# Design review of a nanobody against a bacterial sulfurtransferase

The starting design is a 114-residue nanobody set against a mostly helical patch of a sulfurtransferase from Gammaproteobacteria. All structures and outcomes here come from computational prediction and may differ from what an experiment would find.

Target sequence: MVLGIHDDDETKAFHDWTEAQAEALAQKMGLSLSDAHWQVIKFLRVQFENTGPSSRAHEVAEGLEERFAAEGGLKYLYRLFPGGPVTQGCQLAGVPVPPDSTNPSFGSVA

Starting nanobody: QVQLVESGGGLVQAGGSLRLSCAASGSTSSIDTMGWYRQAPGKQRELVAAINSGGSINYADSVKGRFTLSRDNAKNTVYLQMNSLKPEDTAVYYCNVTIYRSYWGQGTQVTVSS

A model of the two together, with the target as the first chain:
């Protein structure tokens, strides 16, 4: 088995995270991080700090859609993160990616 | 941590108006987005209108030109002025605010009779 992310490991990764690491990862993804991207990253980081990880991609997606409803919701978020706002957003934010966010069997990425 | 008090729903004739309000209290210093969603029987909950901290507003296409969302930042209160109401607007209307997660009101019924 691949061991799931341990609470101590997730807490360490969250606290060791830097904006420079996020920018380097974004370049590997083909993204240039704008202020709009950083607003999403900040939201996910504050959410993790206050409520911990989500086990379900749809819960993260719904929270993002509601938070960014004024900007256009999921359509806006997919423009920012074409590889999936849940997957790419959590990766860039240094918070755990829900296990079901990267299921490629249906051609969808959340 | 955040409590929402909704008011203003009720029964109204088609063509009439209602004004909904939602006051947020508690840990409100960091509210990013406030808005209204609605759910009619047998349908999914849908966005009606939302406003962010910068004042940008998004409306559902079905309500543009008829509904107006406004915000009183000093009171952490959002208002939805609903004009030219149609029977299709009949739903439970829910207030939503987002800080680091969503908080929802209990809902207020709006019934538009023909």

Numbering is sequential along each chain, not by an antibody scheme. In CDR1, Asp32 forms a salt bridge with target Arg67, and Thr33 hydrogen-bonds to that arginine's backbone. In CDR2, Ala50 covers target Ala69 and Ala70, Asn52 hydrogen-bonds to target Glu71, and Asn58 bonds to the Ala69 backbone.

In CDR3, Thr98 rests on target Arg67, Ser102 hydrogen-bonds to target Glu66, and Tyr100 lies across target Val46, Gln47, Asn50 and Thr51. From the framework, Arg45 and Trp104 meet target Glu66, and Leu47 meets target Ala69.

Each step mutates the template, meaning the best design so far, and is compared with it.

## 1. Ser29Phe and Tyr100Asn

With Ser29Phe and Tyr100Asn, the nanobody is predicted to bind better. Position 29 has no steady target contact before or after. Tyr100 lay against the target and bonded to Gln47 through its own backbone, whereas Asn100 only grazes target Phe43, Val46, Gln47 and Asn50. Binder Asn52 also stops packing against Glu71. These thinner contacts do not explain the gain, and neither mutation can be credited alone. Both enter the template.

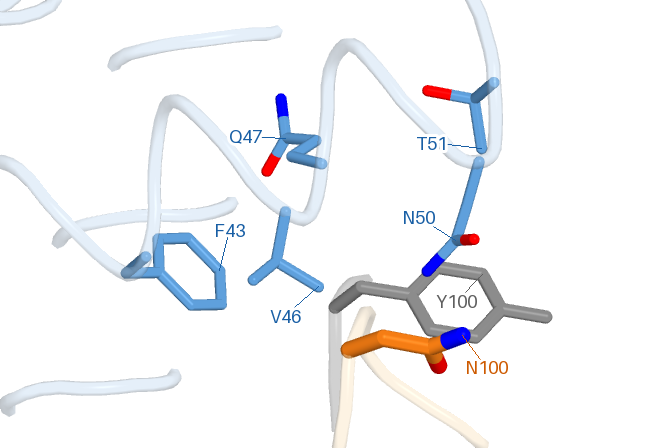
Tyr100Asn near target Phe43, Val46, Gln47, Asn50 and Thr51, with the old side chain gray, the new one orange and the target blue. Here and below, any dashes link polar atoms that lie close in one sampled model; the text follows the consensus of the predictions, so the two can differ.

## 2. Asn52Thr and Asn100Trp

Asn52Thr with Asn100Trp is predicted to be strongly deleterious, and the nanobody can no longer be placed reliably. The shorter threonine may miss the hydrogen bond Asn52 made to target Glu71, or tryptophan may fit poorly beside target Val46 and Asn50.

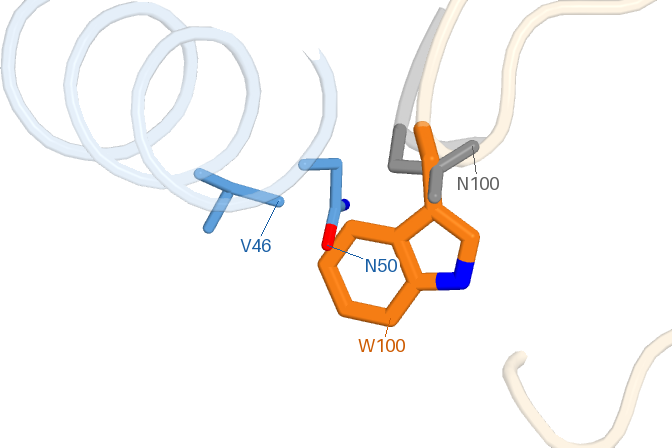
Asn100Trp, overlaid on the template's pose, with target Val46 and Asn50.

## 3. Thr33Ser and Thr98Arg

The pairing of Thr33Ser and Thr98Arg is predicted to bind far worse, with no dependable pose. Both threonines lay against target Arg67, and Thr98 also touched target Phe43. Serine removes a methyl group, while arginine brings bulk and a potentially repulsive charge toward Arg67.

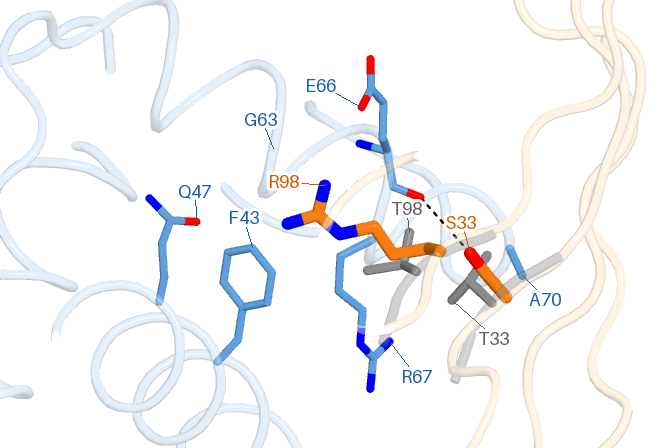
Thr33Ser and Thr98Arg with target Phe43, Glu66, Arg67 and their neighbors.

## 4. Asn100Ile

Asn100Ile alone is predicted to be very harmful and leaves the pose uncertain. Asn100 made only light contact, yet its identity matters. Size is an unlikely cause, since the larger tyrosine was accommodated. Isoleucine's branching near the backbone, or its lack of a polar group, may be unsuitable beside target Gln47 and Asn50.

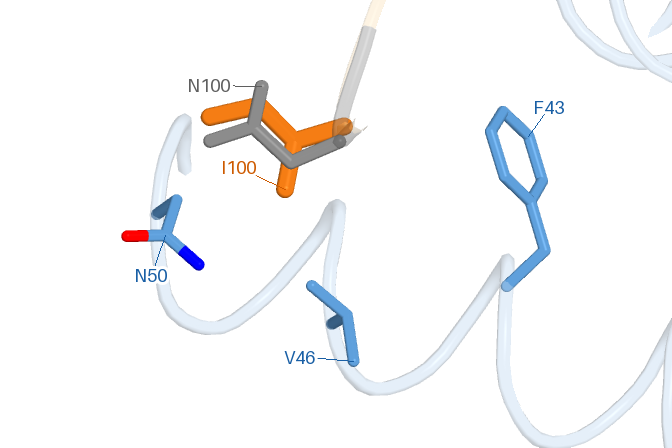
Asn100Ile with target Phe43, Val46 and Asn50.

## 5. Asp32Asn and Thr33Ile

Predicted binding is much worse after Asp32Asn and Thr33Ile, and no clear binding mode emerges. Asparagine lacks the charge for the salt bridge with target Arg67, and isoleucine lacks the hydroxyl that could bond to its backbone. Losing both plausibly loosens CDR1.

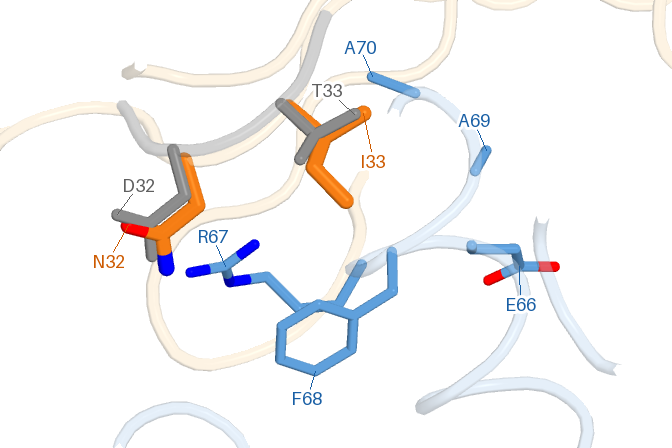
Asp32Asn and Thr33Ile, overlaid on the template's pose, with target Glu66 through Ala70.

## 6. Asn52Arg and Asn58Lys

Asn52Arg and Asn58Lys together are predicted to be highly deleterious, leaving the placement unresolved. The asparagines lay on target Ala70 and hydrogen-bonded to Glu71 and the Ala69 backbone, respectively. Positive charge might seem to suit Glu71, but these long side chains probably cannot reproduce such short-range bonds.

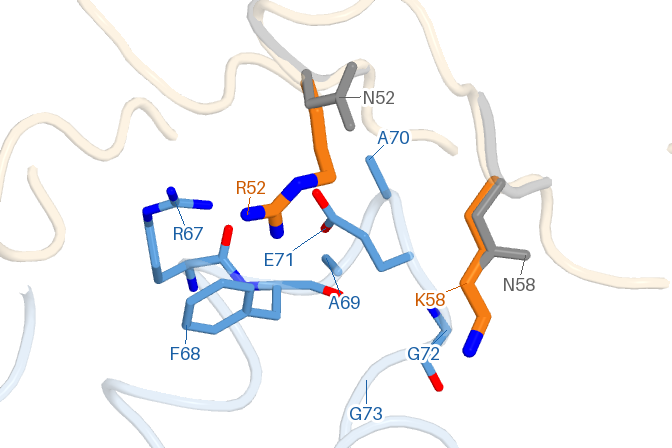
Asn52Arg and Asn58Lys, overlaid on the template's pose, with target Arg67 through Gly73.

## 7. Asn52Phe and Ser102Glu

A variant carrying Asn52Phe and Ser102Glu is predicted to bind far worse and has no trustworthy pose. Phenylalanine cannot replace the hydrogen bond to target Glu71, and glutamate puts a like charge where serine bonded to target Glu66. Either could be responsible.

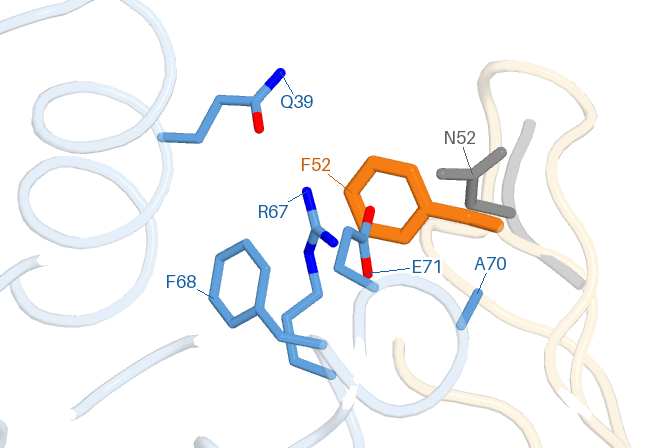
Asn52Phe, overlaid on the template's pose, with target Gln39, Arg67, Phe68, Ala70 and Glu71.

## 8. Thr33Trp

On its own, Thr33Trp is predicted to be severely harmful, and the complex becomes ill-defined. Threonine sat close enough to bond to the backbone of target Arg67, so the large indole probably has too little room.

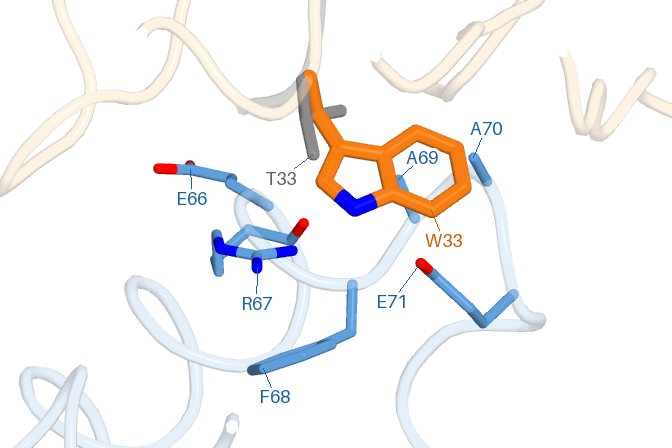
Thr33Trp, overlaid on the template's pose, with target Glu66 through Glu71.

## 9. Ile57Thr

Ile57Thr is predicted to be beneficial and joins the template. Both residues merely brush target Ala70, so the contacts offer no explanation. Threonine keeps a branched shape while adding polarity, which may suit this peripheral part of CDR2.

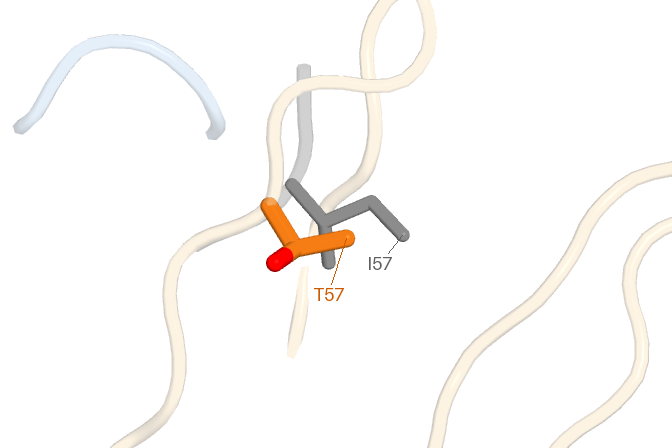
Ile57Thr, with no target residue near enough to be drawn.

## 10. Asp32Ile and Asn96Gly

With Asp32Ile and Asn96Gly, the design is predicted to bind much worse and lacks a credible pose. Asn96 only skimmed target Glu66, so the lost salt bridge from Asp32 to target Arg67 is the more obvious suspect. Glycine could also make CDR3 too flexible.

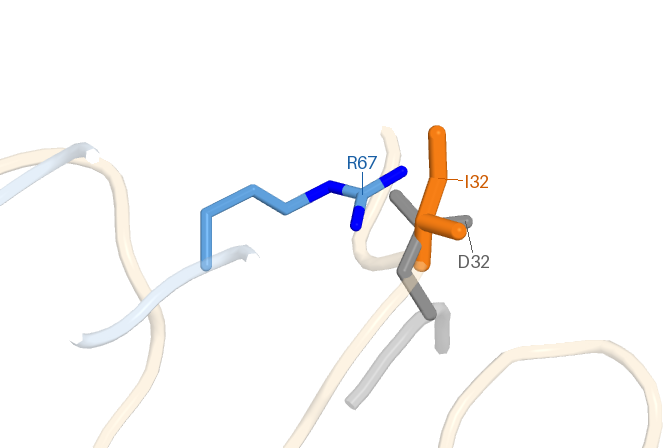
Asp32Ile with target Arg67.

## 11. Thr33Ile and Ser56Lys

The combination of Thr33Ile and Ser56Lys is predicted to be harmful. Ile33 contacts target Arg67, Ala69 and Ala70 but loses the bond to the Arg67 backbone. Lys56 lies on target Ala70 and Glu71, where serine only grazed Ala70. The added packing apparently does not repay the lost hydrogen bond. A pose survives here with Ile33, hinting that Asp32Asn contributed to the larger loss in step 5.

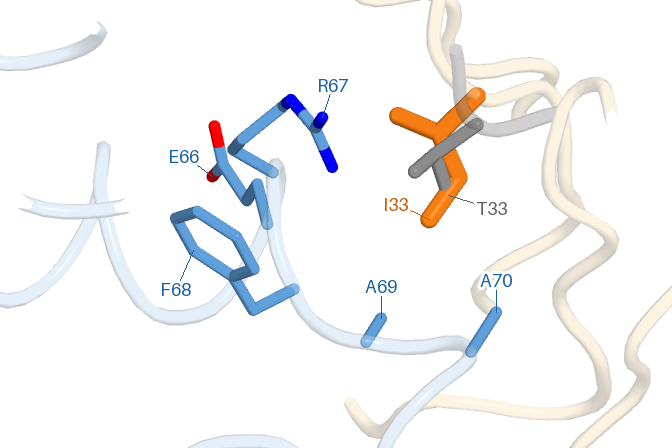
Thr33Ile with target Glu66 through Ala70.

## 12. Asn58Trp and Thr98Asp

Asn58Trp plus Thr98Asp is predicted to bind far worse, and the pose shifts. Trp58 rests on target Ala69 without asparagine's backbone bond or its Ala70 contact. Asp98 hardly reaches target Phe43 and Arg67, despite a charge complementary to the arginine.

Binder Tyr37 now bonds to target Glu66, and Thr33 trades the Arg67 backbone for its side chain. Binder Asp32 and Leu47 lose packing, so the new contacts seem a poor exchange.

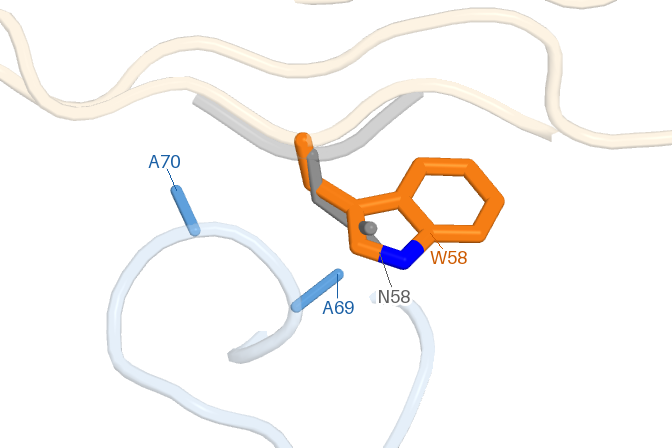
Asn58Trp with target Ala69 and Ala70, the old binder overlaid on the new pose.

## 13. Ser53Asp and Asn58Lys

Ser53Asp and Asn58Lys are predicted to be strongly deleterious. Position 53 has no steady target contact in either form. Lys58 still touches target Ala70 but loses the bond to the Ala69 backbone, and binder Thr98 comes away from target Phe43. As in step 12, that missing bond is a likely cause.

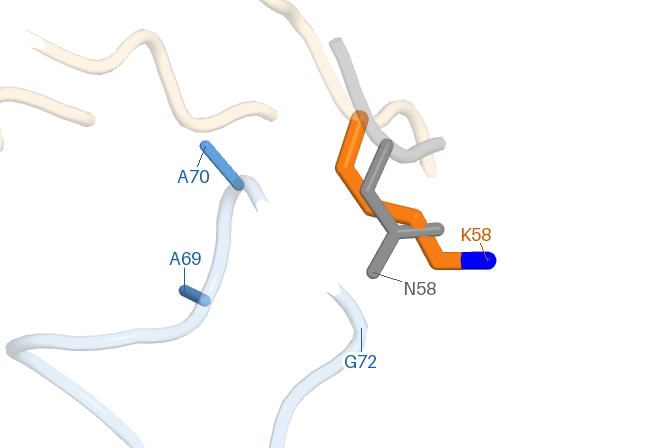
Asn58Lys with target Ala69, Ala70 and Gly72.

## 14. Ser56Arg and Thr98Pro

After Ser56Arg and Thr98Pro, the nanobody is predicted to bind better, and both are carried forward. Serine only brushed target Ala70, whereas Arg56 lies along Glu71 and hydrogen-bonds to its backbone, despite the nearby positive charge of target Arg79. Pro98 keeps threonine's contact with target Arg67 and exchanges Phe43 for Glu66.

Elsewhere, binder Phe29 reaches Val46, Thr33 adds a bond to the Arg67 side chain, and Asn96 settles against Glu66 as Trp104 leaves it. Proline may fix CDR3 in a favorable shape, though its share of the gain is not isolated.

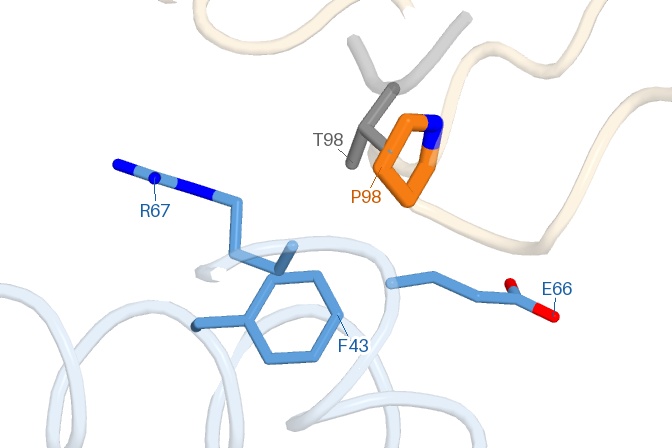
Thr98Pro with target Phe43, Glu66 and Arg67.

## 15. Asn58Ile and Ser102Asp

Asn58Ile with Ser102Asp is predicted to be very harmful, and no reliable pose remains. Isoleucine's side chain cannot bond to the backbone of target Ala69, and aspartate probably repels target Glu66, which serine's hydroxyl engaged.

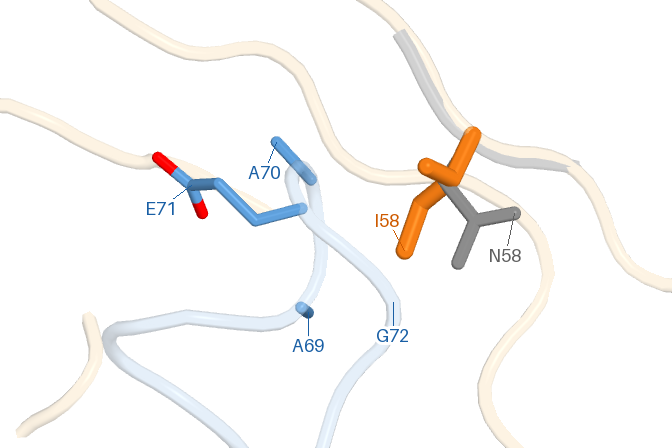
Asn58Ile, overlaid on the template's pose, with target Ala69 through Gly72.

## 16. Pro98Thr and Ser102Thr

Pro98Thr and Ser102Thr give a design that is predicted to bind worse. Thr102 keeps the hydrogen bond to target Glu66 and adds packing, while Thr98 returns from Glu66 to Phe43. The contacts that binder Phe29, Thr33 and Asn96 gained in step 14 disappear although Arg56 remains, suggesting that proline supported them.

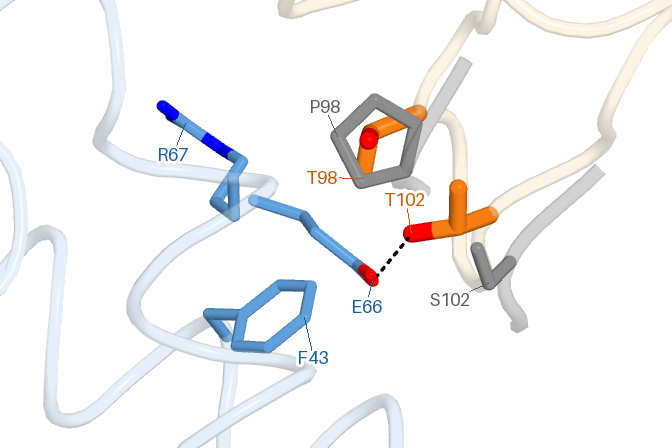
Pro98Thr and Ser102Thr with target Phe43, Glu66 and Arg67.

## 17. Pro98Lys

The single mutation Pro98Lys is predicted to be deleterious. Lysine keeps contact with target Glu66 and Arg67 and extends to Phe43 and Gly63. However, binder Phe29 leaves Val46, and Thr33 loses its packing and side-chain bond with Arg67. A compact, rigid residue seems to seat its neighbors better.

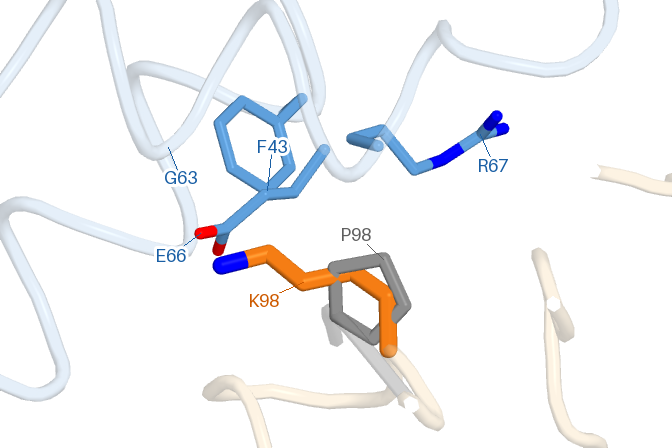
Pro98Lys with target Phe43, Gly63, Glu66 and Arg67.

## 18. Phe29Ser and Gly54Glu

Phe29Ser with Gly54Glu is predicted to be neutral, so the template stands. Serine gives up the contact with target Val46, binder Asn96 loses its packing against Glu66, and position 54 stays clear of the target. Unless the mutations offset each other, Phe29 contributes little.

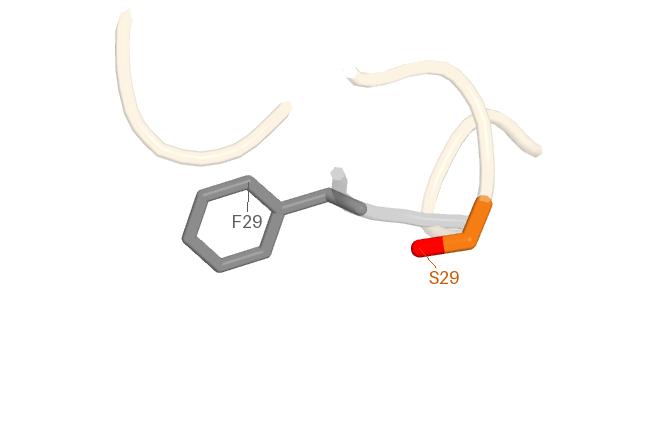
Phe29Ser, with the old binder overlaid on the new pose and no target residue near enough to be drawn.

## 19. Asn52Asp and Arg56Ser

Together, Asn52Asp and Arg56Ser are predicted to bind far worse, with the placement in doubt. Both original residues hydrogen-bonded to target Glu71. Earlier templates held their pose with Ser56, which points toward repulsion between Asp52 and Glu71.

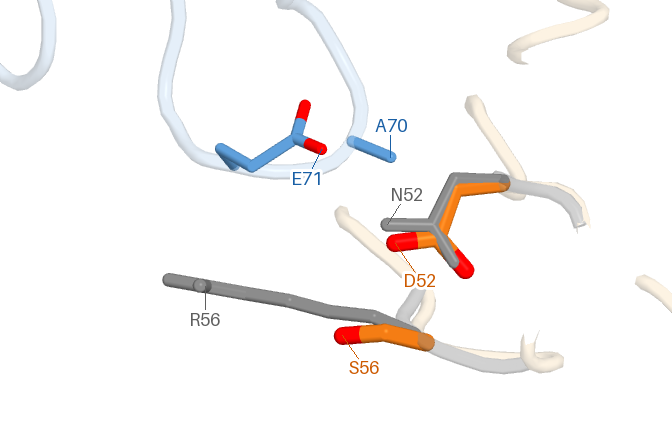
Asn52Asp and Arg56Ser, overlaid on the template's pose, with target Ala70 and Glu71.

## The final design

The best design is the template from step 14, carrying Ser29Phe, Ser56Arg, Ile57Thr, Thr98Pro and Tyr100Asn.

Final nanobody: QVQLVESGGGLVQAGGSLRLSCAASGSTFSIDTMGWYRQAPGKQRELVAAINSGGRTNYADSVKGRFTLSRDNAKNTVYLQMNSLKPEDTAVYYCNVPINRSYWGQGTQVTVSS

It is predicted to bind far better than the start, with a confidently modelled interface. Here binder Asn100 hydrogen-bonds to target Asn50 through both side chain and backbone, and the backbones of Ile99 and Asn100 bond to target Gln47.

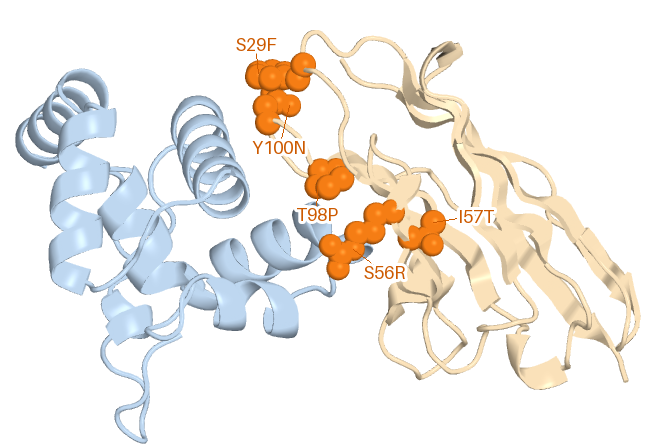
The final complex, with the target pale blue, the nanobody pale orange and side chains that differ from the start as orange spheres.

## What this target wants

The predictions favor a close, polar fit along target Glu66 to Glu71. Target Arg67 is best met by a negative charge at binder position 32 and a small hydroxyl-bearing residue, threonine, at 33. Asparagines at 52 and 58 suit Glu71 and the Ala69 backbone, while Ala50 and Leu47 cover the target's alanines. Arg56 adds reach to Glu71, and threonine is preferred to isoleucine at 57.

In CDR3, the predictions favor proline at 98, asparagine at 100 beside target Gln47 and Asn50, and a neutral hydroxyl at 102 for Glu66. Positions 29 and 54 appear more forgiving.

They disfavor bulk at 33, lysine at 98 and isoleucine at 100. Acids at 52 or 102, facing the target's glutamates, and any replacement of Asp32, Asn52 or Asn58 also look risky, although that evidence comes only from paired mutations. Extra packing is not expected to make up for a lost, well-placed hydrogen bond.